# Side-chain swaps in a minibinder for a DUF4367 protein

The target is a DUF4367 domain-containing protein from Paenibacillus.

Target sequence: MICILLAFTVHPVVHAEPVHDKKPEVGYGYDAPLRIKKPIHPEVPKSWRLETKKFENSILLAYFDSDDNDLIMTIFEENRRSMVPVAQSEQTVINNTTYSFYPWKSKQRGWVLRWVKGDVYFEMSSFTLNVDEMITIAETITKQVKE

Starting binder: MTLLERVRAGERLTPAEEAELAREYAPADASPGLLGDLAFFLDRLRRRYQDRRENPGADPAPLRRFKRRVLKALRGRIAEDLVEAFFAEMEADD

The predicted pose of the binder on its target:
């Protein structure tokens, strides 16, 4: 009688639980020096003007329209990290690289694209580009990064 | 003087102060890229304010246009207080 109850009652809370929470320190408080020495530049139109800002542990690329200084996109590059889940995120896999993207929370049009290749985490934001354009540009970065 | 007031005064911030200011106006769930974008634009804004302070007779329209572009690019991604502060400064320049 007791054995039956134990065996029977176990059916699991097959959880819809978070699949698993890995040790989060990998995604937080990571302080290792930036492994990449130089920005990894996408292939973009030559008319785009670039500004670069180096932070202690990361590099930001900002691309502007050369004629009117409108921001086209930014690309953030840092040492590889786990991506925090985003509820509205979608994914596309191209050449074994997963590109994750989600819209800005505002009514304004805008996208965030995130991916990892080798030891580098990349995050691209744009108000003016669509996701397909962003992924095309991201692929030109990805092909430069070794495993 | 707050870090934002120093930016408006055109005063340079240390990297740690830049990160602190960016975090102050970011949502709690801000991505690393959003924090980087905020710090980048705050520094560019600071440079514009420094230029205005050093060249008080200069045409204000470029700074006004830059502030509007930044607000458009970041609206809905940054704290409402930061948006309101930039909006108030735009009106003062108009």
């Amino acid at each position: 009688m007791i054995c039956i109850l134990l065996a029977f009652t176990v059916h699991p809370v097959v959880h819809a639980e978070p699949v698993h929470d890995k040790k989060p320190e990998v995604g937080y408080g990571y302080d290792a020096p930036l492994r990449i020495k130089k920005p990894i530049h996408p292939e973009v139109p030559k008319s785009w003007r670039l500004e670069t800002k180096k932070f202690e542990n990361s590099i930001l690329l900002a691309y502007f329209d050369s004629d009117d200084n409108d921001l086209i996109m930014t690309i953030f590059e840092e040492n590889r990290r786990s991506m925090v889940p985003v509820a509205q995120s979608e994914q596309t896999v191209i050449n074994n690289t997963t590109y994750s993207f989600y819209p800005w929370k505002s009514k304004q049009r805008g996208w965030v694209l995130r991916w990892v290749k080798g030891d580098v985490y990349f995050e691209m934001s744009s108000f003016t580009l669509n996701v397909d354009e962003m992924i095309t540009i991201a692929e030109t970065i990805t092909k430069q990064v070794k495993e | 003087m707050t870090l934002l007031e120093r930016v408006r005064a055109g005063e340079r911030l240390t990297p740690a102060e830049e990160a602190e200011l960016a975090r102050e106006y970011a949502p709690a769930d801000a991505s690393p890229g959003l924090l980087g974008d905020l710090a980048f634009f705050l520094d560019r804004l600071r440079r514009r304010y420094q230029d205005r302070r050093e060249n008080p007779g200069a045409d204000p329209a470029p700074l006004r246009r830059f502030k509007r572009r930044v607000l458009k690019a970041l609206r809905g991604r940054i704290a409402e207080d930061l948006v309101e502060a930039f909006f108030a400064e735009m009106e003062a320049d108009d």

All structures here are predictions, and each verdict on binding is computed from their interfaces rather than measured.

## E to I at position 18, P to V at position 32

Binder E18 forms a salt bridge with target K53, while P32, in helix 3, rests against target F76, R81 and Y121. The variant is predicted to bind much more weakly, so the starting design remains the running best.

No reliable pose emerges. Isoleucine cannot pair with a lysine, and valine lacks proline's rigid ring; either could be responsible.

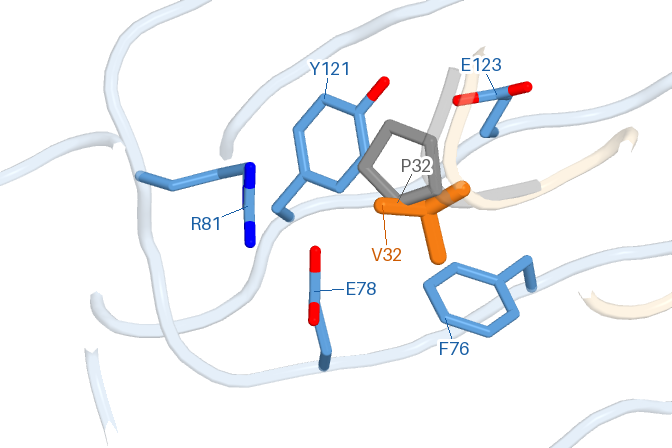
P to V at position 32, overlaid on the earlier pose near target F76, R81 and Y121, with the old side chain gray, the new one orange and target residues blue. Dashes in these pictures mark polar contacts in a single prediction; the text counts only contacts that most of the models share.

## G to A at position 36, D to G at position 93

Binder G36, in helix 3, only grazes target F55, L60 and F76; D93, near the C-terminus, has no lasting contact. The modelled interface improves, and both swaps enter the running best.

A36 packs against all three hydrophobic residues, although P32 loses target R81. G93 stays out of contact. The added methyl group probably fills a gap and steadies the helix, but its effect is not isolated.

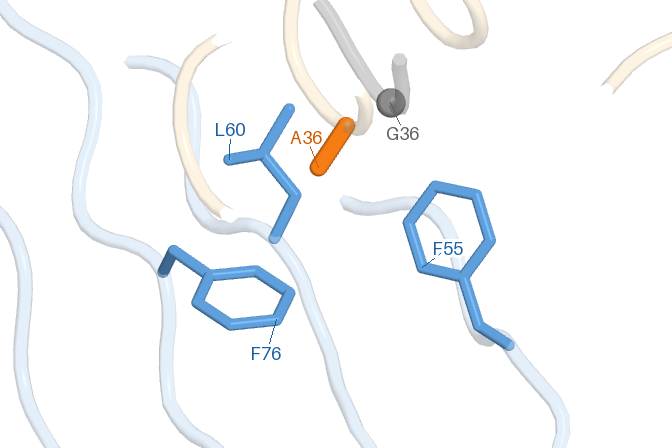
G to A at position 36, with target F55, L60 and F76.

## D to E at position 29, R to Q at position 77

Both are binder loop residues: D29 pairs with target K105, and R77 lies against target W104 while hydrogen bonding to S125. These swaps are predicted to be severely damaging and are dropped.

The pose shifts, E29 loses the salt bridge despite keeping its charge, and Q77 retains only W104. Reach and geometry may matter at both sites.

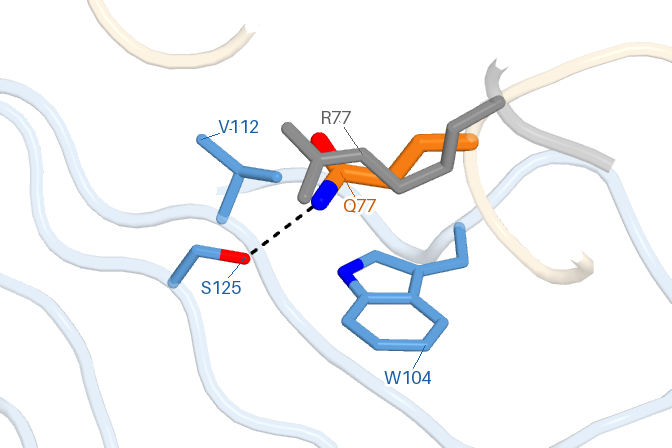
R to Q at position 77 near target W104 and S125, with the old binder overlaid on the new pose.

## K to R at position 72, R to E at position 77

Binder K72, in helix 4, packs against target F127 and makes a backbone hydrogen bond with Q108. R77 touches target W104 and S125. The variant is inferior by the score and is set aside.

In a shifted pose, R72 hardly reaches F127, and E77 keeps W104 but loses S125. New contacts from binder R44 to target F64 and from R47 to target E51 apparently cannot compensate.

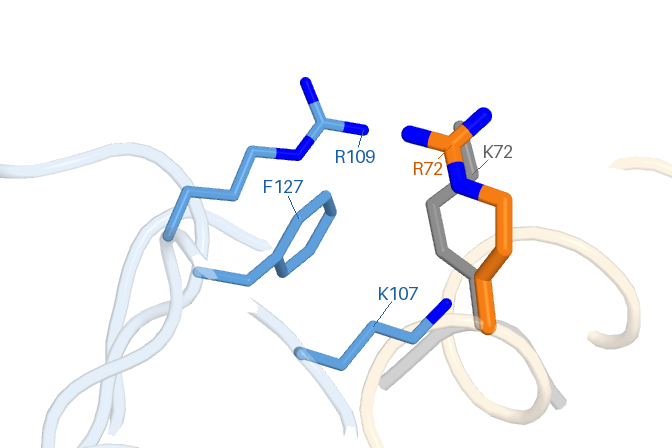
K to R at position 72 near target K107, R109 and F127, with the old binder overlaid on the new pose.

## D to Q at position 37, D to Y at position 43

On binder helix 3, D37 packs against and hydrogen bonds to target T74, and D43 pairs with target K53. The modelled interface deteriorates sharply, and neither swap is kept.

Q37 holds T74 and adds a hydrogen bond to target S125, while Y43 merely lies against K53. The binder moves, costing K72 its contacts and R69 its bond to the backbone of target N69. The larger side chains may gain local contacts at the expense of the overall fit.

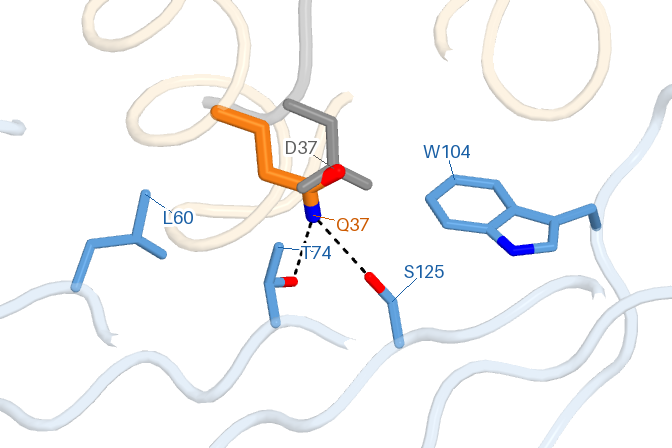
D to Q at position 37, with target L60, T74, W104 and S125.

## A to E at position 19, A to V at position 39

Binder A19, in helix 2, makes no regular contact; A39, in helix 3, sits against target F55. The pair is predicted to be tolerated, and the running best is unchanged.

V39 still meets F55, and E19 finds no partner. Binder P32 regains target R81 as F40 loses target K53. Position 39 seems to have room for valine, without evident benefit.

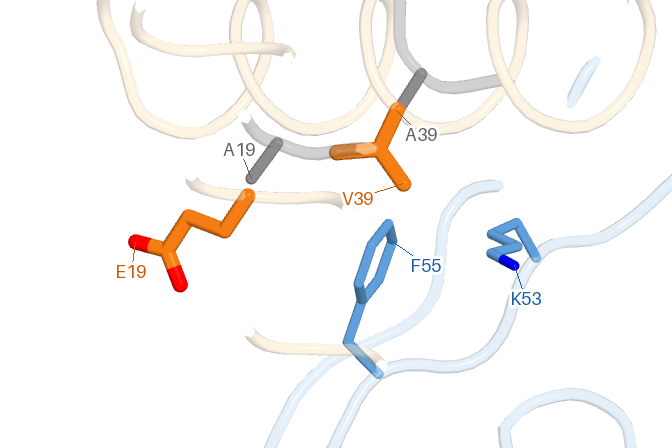
A to V at position 39 and A to E at position 19, with target K53 and F55.

## L to A at position 34, R to Q at position 77

Binder L34, in helix 3, only brushes target E123, whereas R77 engages target W104 and S125. The variant is predicted to bind more weakly and is discarded.

A34 remains marginal, but Q77 loses both partners. The pose changes, and binder K72 lets go of target Q108. Removing the arginine is a likely cause, though the smaller residue at 34 could also loosen the binder's fold.

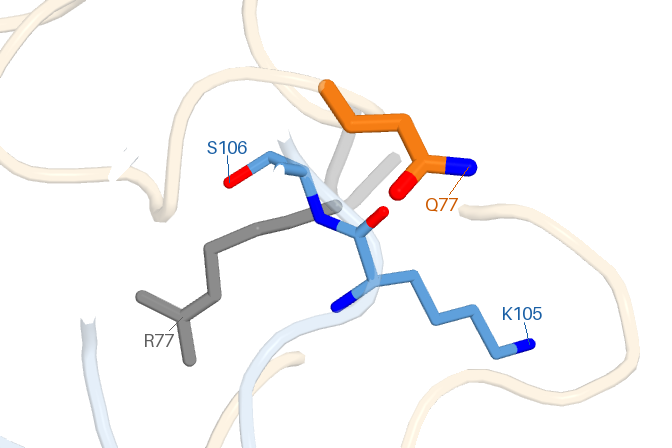
R to Q at position 77 near target K105 and S106, with the old binder overlaid on the new pose.

## D to E at position 43, R to Q at position 44

These neighbors on binder helix 3 form salt bridges, D43 with target K53 and R44 with target E51. Predicted binding is about the same, so the running best stands.

Both new residues make only faint contact, while binder G76 gains a backbone hydrogen bond with target S106. The two bridges appear dispensable here, perhaps because water competes for exposed charges or the new bond compensates.

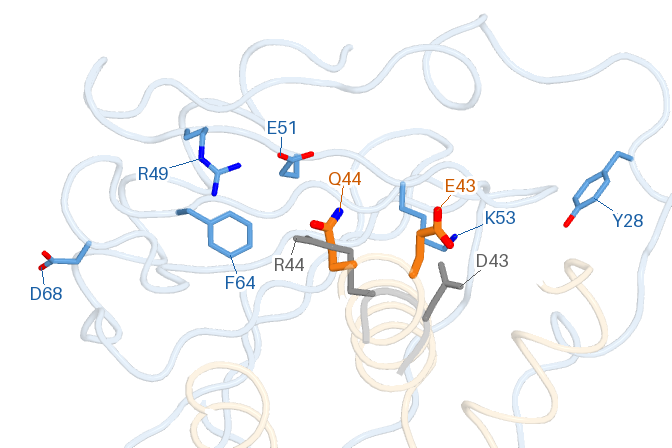
D to E at position 43 and R to Q at position 44, with target residues including E51 and K53.

## A to R at position 36, F to W at position 41

Binder A36 nestles against target F55, L60 and F76, and F41, further along helix 3, contacts target L71. The variant is far inferior by the score and is not retained.

The prediction settles on no dependable arrangement. A long, charged arginine probably cannot fit the hydrophobic space that suits alanine, although tryptophan's bulk may contribute.

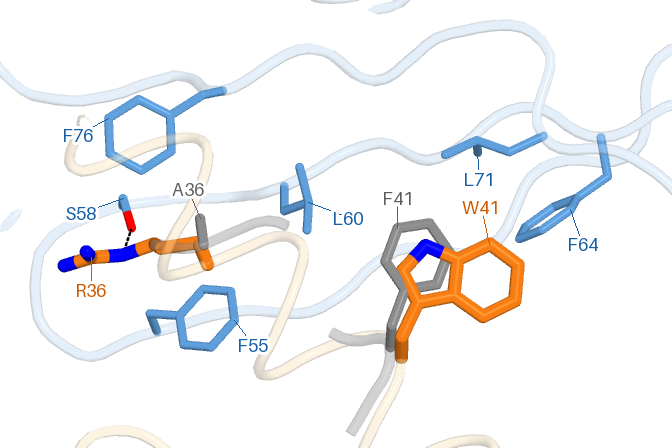
A to R at position 36 and F to W at position 41, with target residues including F55, L60, L71 and F76.

## E to M at position 18, R to Y at position 44

Binder E18 pairs with target K53, and R44 with target E51. The swaps are predicted to be highly damaging, and both are dropped.

M18 loses contact, and Y44 packs against E51, whose salt bridge passes to binder R47. The pose shifts, and binder F40, R69 and K72 each lose a contact. Since glutamine is tolerated at 44, the missing E18 charge or tyrosine's bulk is a likelier cause than the loss of R44's bridge.

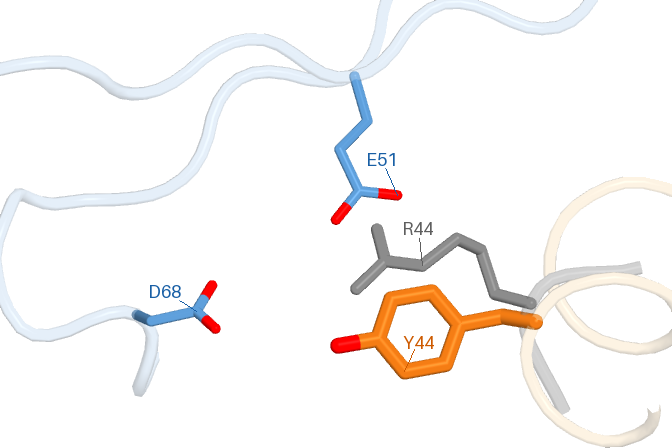
R to Y at position 44 near target E51 and D68, with the old binder overlaid on the new pose.

## A to S at position 39, R to D at position 44

Binder A39 touches target F55, while R44 complements the charge of target E51. The modelled interface deteriorates, leaving the running best in place.

S39 still meets F55, but D44 brings a negative charge close to E51, and the binder moves. Repulsion plausibly costs more than simply losing a bridge, though serine's polarity may also count.

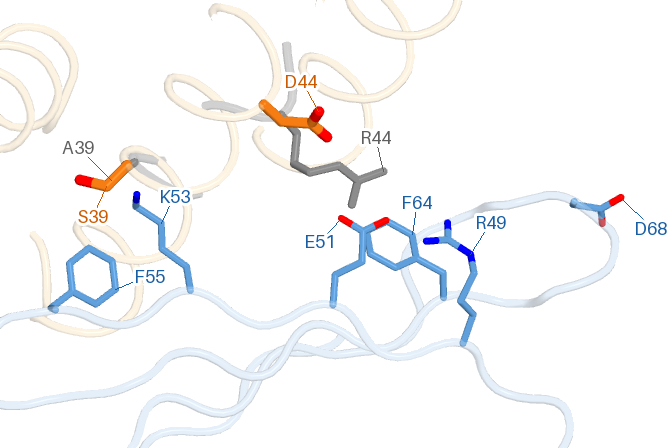
A to S at position 39 and R to D at position 44, with target residues including E51 and F55.

## M to L at position 90, E to D at position 91

Both residues lie in binder helix 5, without persistent target contact. The variant is predicted to bind more tightly and becomes the running best.

L90 and D91 also stay off the interface, so the contacts do not explain the gain.

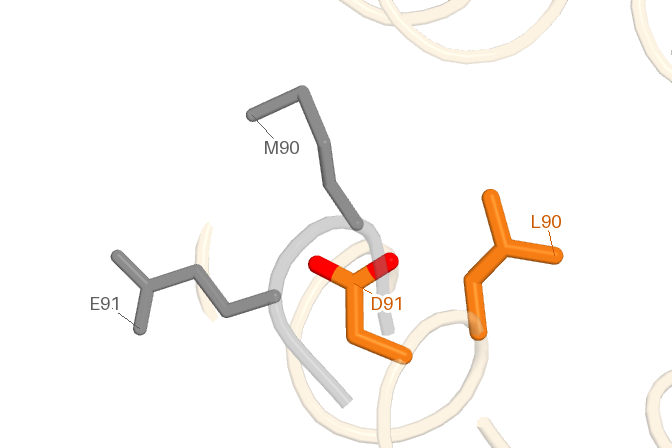
M to L at position 90 and E to D at position 91, with the old binder overlaid on the new pose and no target residue near enough to draw.

## A to M at position 30, R to I at position 77

Binder loop residue A30 has no stable partner, while R77 contacts target W104 and S125. Predicted binding is much weaker, and the variant is set aside.

In a rearranged pose, M30 grazes W104, I77 makes a backbone hydrogen bond with it, and binder L34 gains target W104, V112 and E123. These additions apparently cannot replace arginine's combination of packing and hydrogen bonding, though M30 may share responsibility.

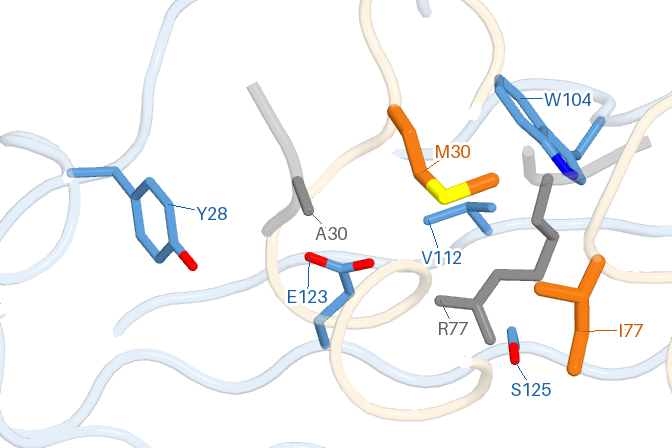
A to M at position 30 and R to I at position 77, with target residues including W104, V112 and S125.

## F to H at position 41, F to E at position 66

Binder F41 leans on target L71; F66, in helix 4, makes no sustained contact. The variant is about level by the score, and the running best stays.

H41 scarcely meets L71, and E66 has no partner. Binder R44 and R69 gain target F64 but lose bonds to target T52 and D70, respectively, while R47 pairs with target E51. This reshuffling may offset the reduced packing.

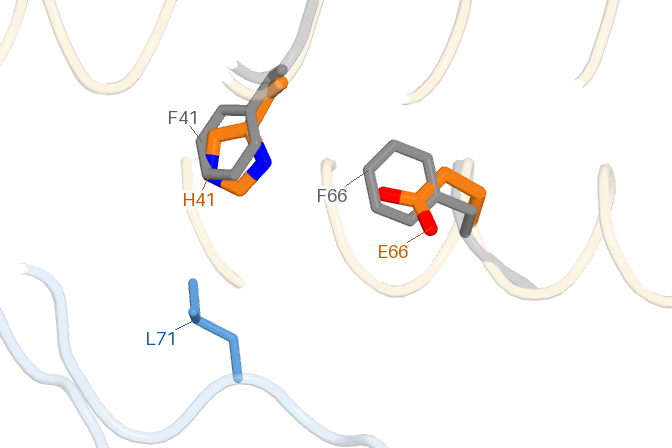
F to H at position 41 and F to E at position 66, with target L71.

## F to L at position 41, I to L at position 78

Binder F41 contacts target L71, and loop residue I78 has no regular partner. The variant is predicted to bind more weakly and is not kept.

Neither leucine holds a target contact. The pose shifts, and binder R44 trades its bond to the backbone of target T52 for packing against E51. With histidine tolerated, a flat ring of modest size may suit position 41, but the swap at 78 could also be responsible.

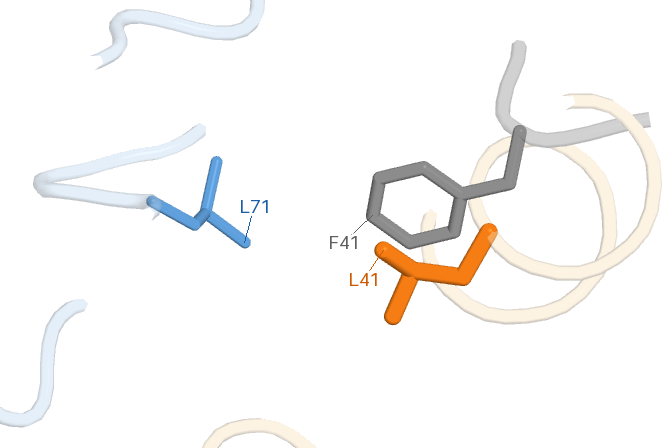
F to L at position 41, with target L71.

## The final design and what the target favors

The overall best carries G to A at position 36, M to L at position 90, E to D at position 91 and D to G at position 93. It is predicted to bind much more tightly than the start, with a confidently modelled interface.

Final binder: MTLLERVRAGERLTPAEEAELAREYAPADASPGLLADLAFFLDRLRRRYQDRRENPGADPAPLRRFKRRVLKALRGRIAEDLVEAFFAELDAGD

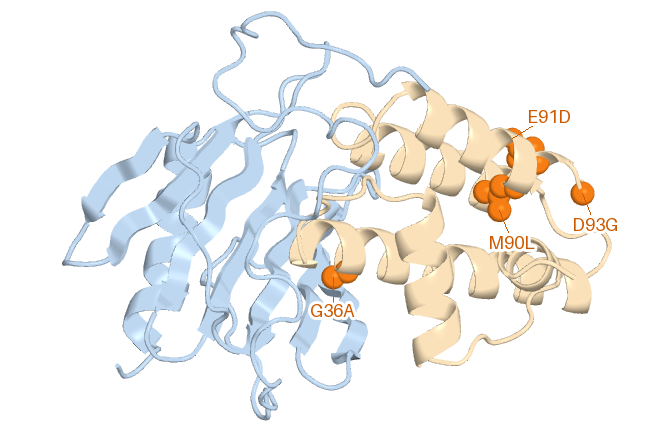
The whole final complex, with the target pale blue, the binder pale orange and changed side chains as orange spheres.

The predictions favor a binder whose helix 3 fits closely against the target's strands. P32 meets target F76, R81 and Y121, small A36 fits against target F55 and F76, and position 39 accepts alanine or valine. Aromatic F40, never varied, spans target E51, K53, L60, A62 and F64. Phenylalanine or histidine serves at 41, beside target L71.

Around this core, the favored design keeps acidic E18 near target K53, short D37 at target T74, and S31 and G33 bonded to target E123. Basic R69 and K72 pair with target D70. R77 engages target W104 and S125, and every variant replacing it fares worse.

Because swaps always come in pairs, individual assignments remain inferences. With that caution, the predictions favor avoiding a large charged residue at 36, hydrophobic replacements at 18, tyrosine at 43 or 44, and a negative charge at 44, next to target E51.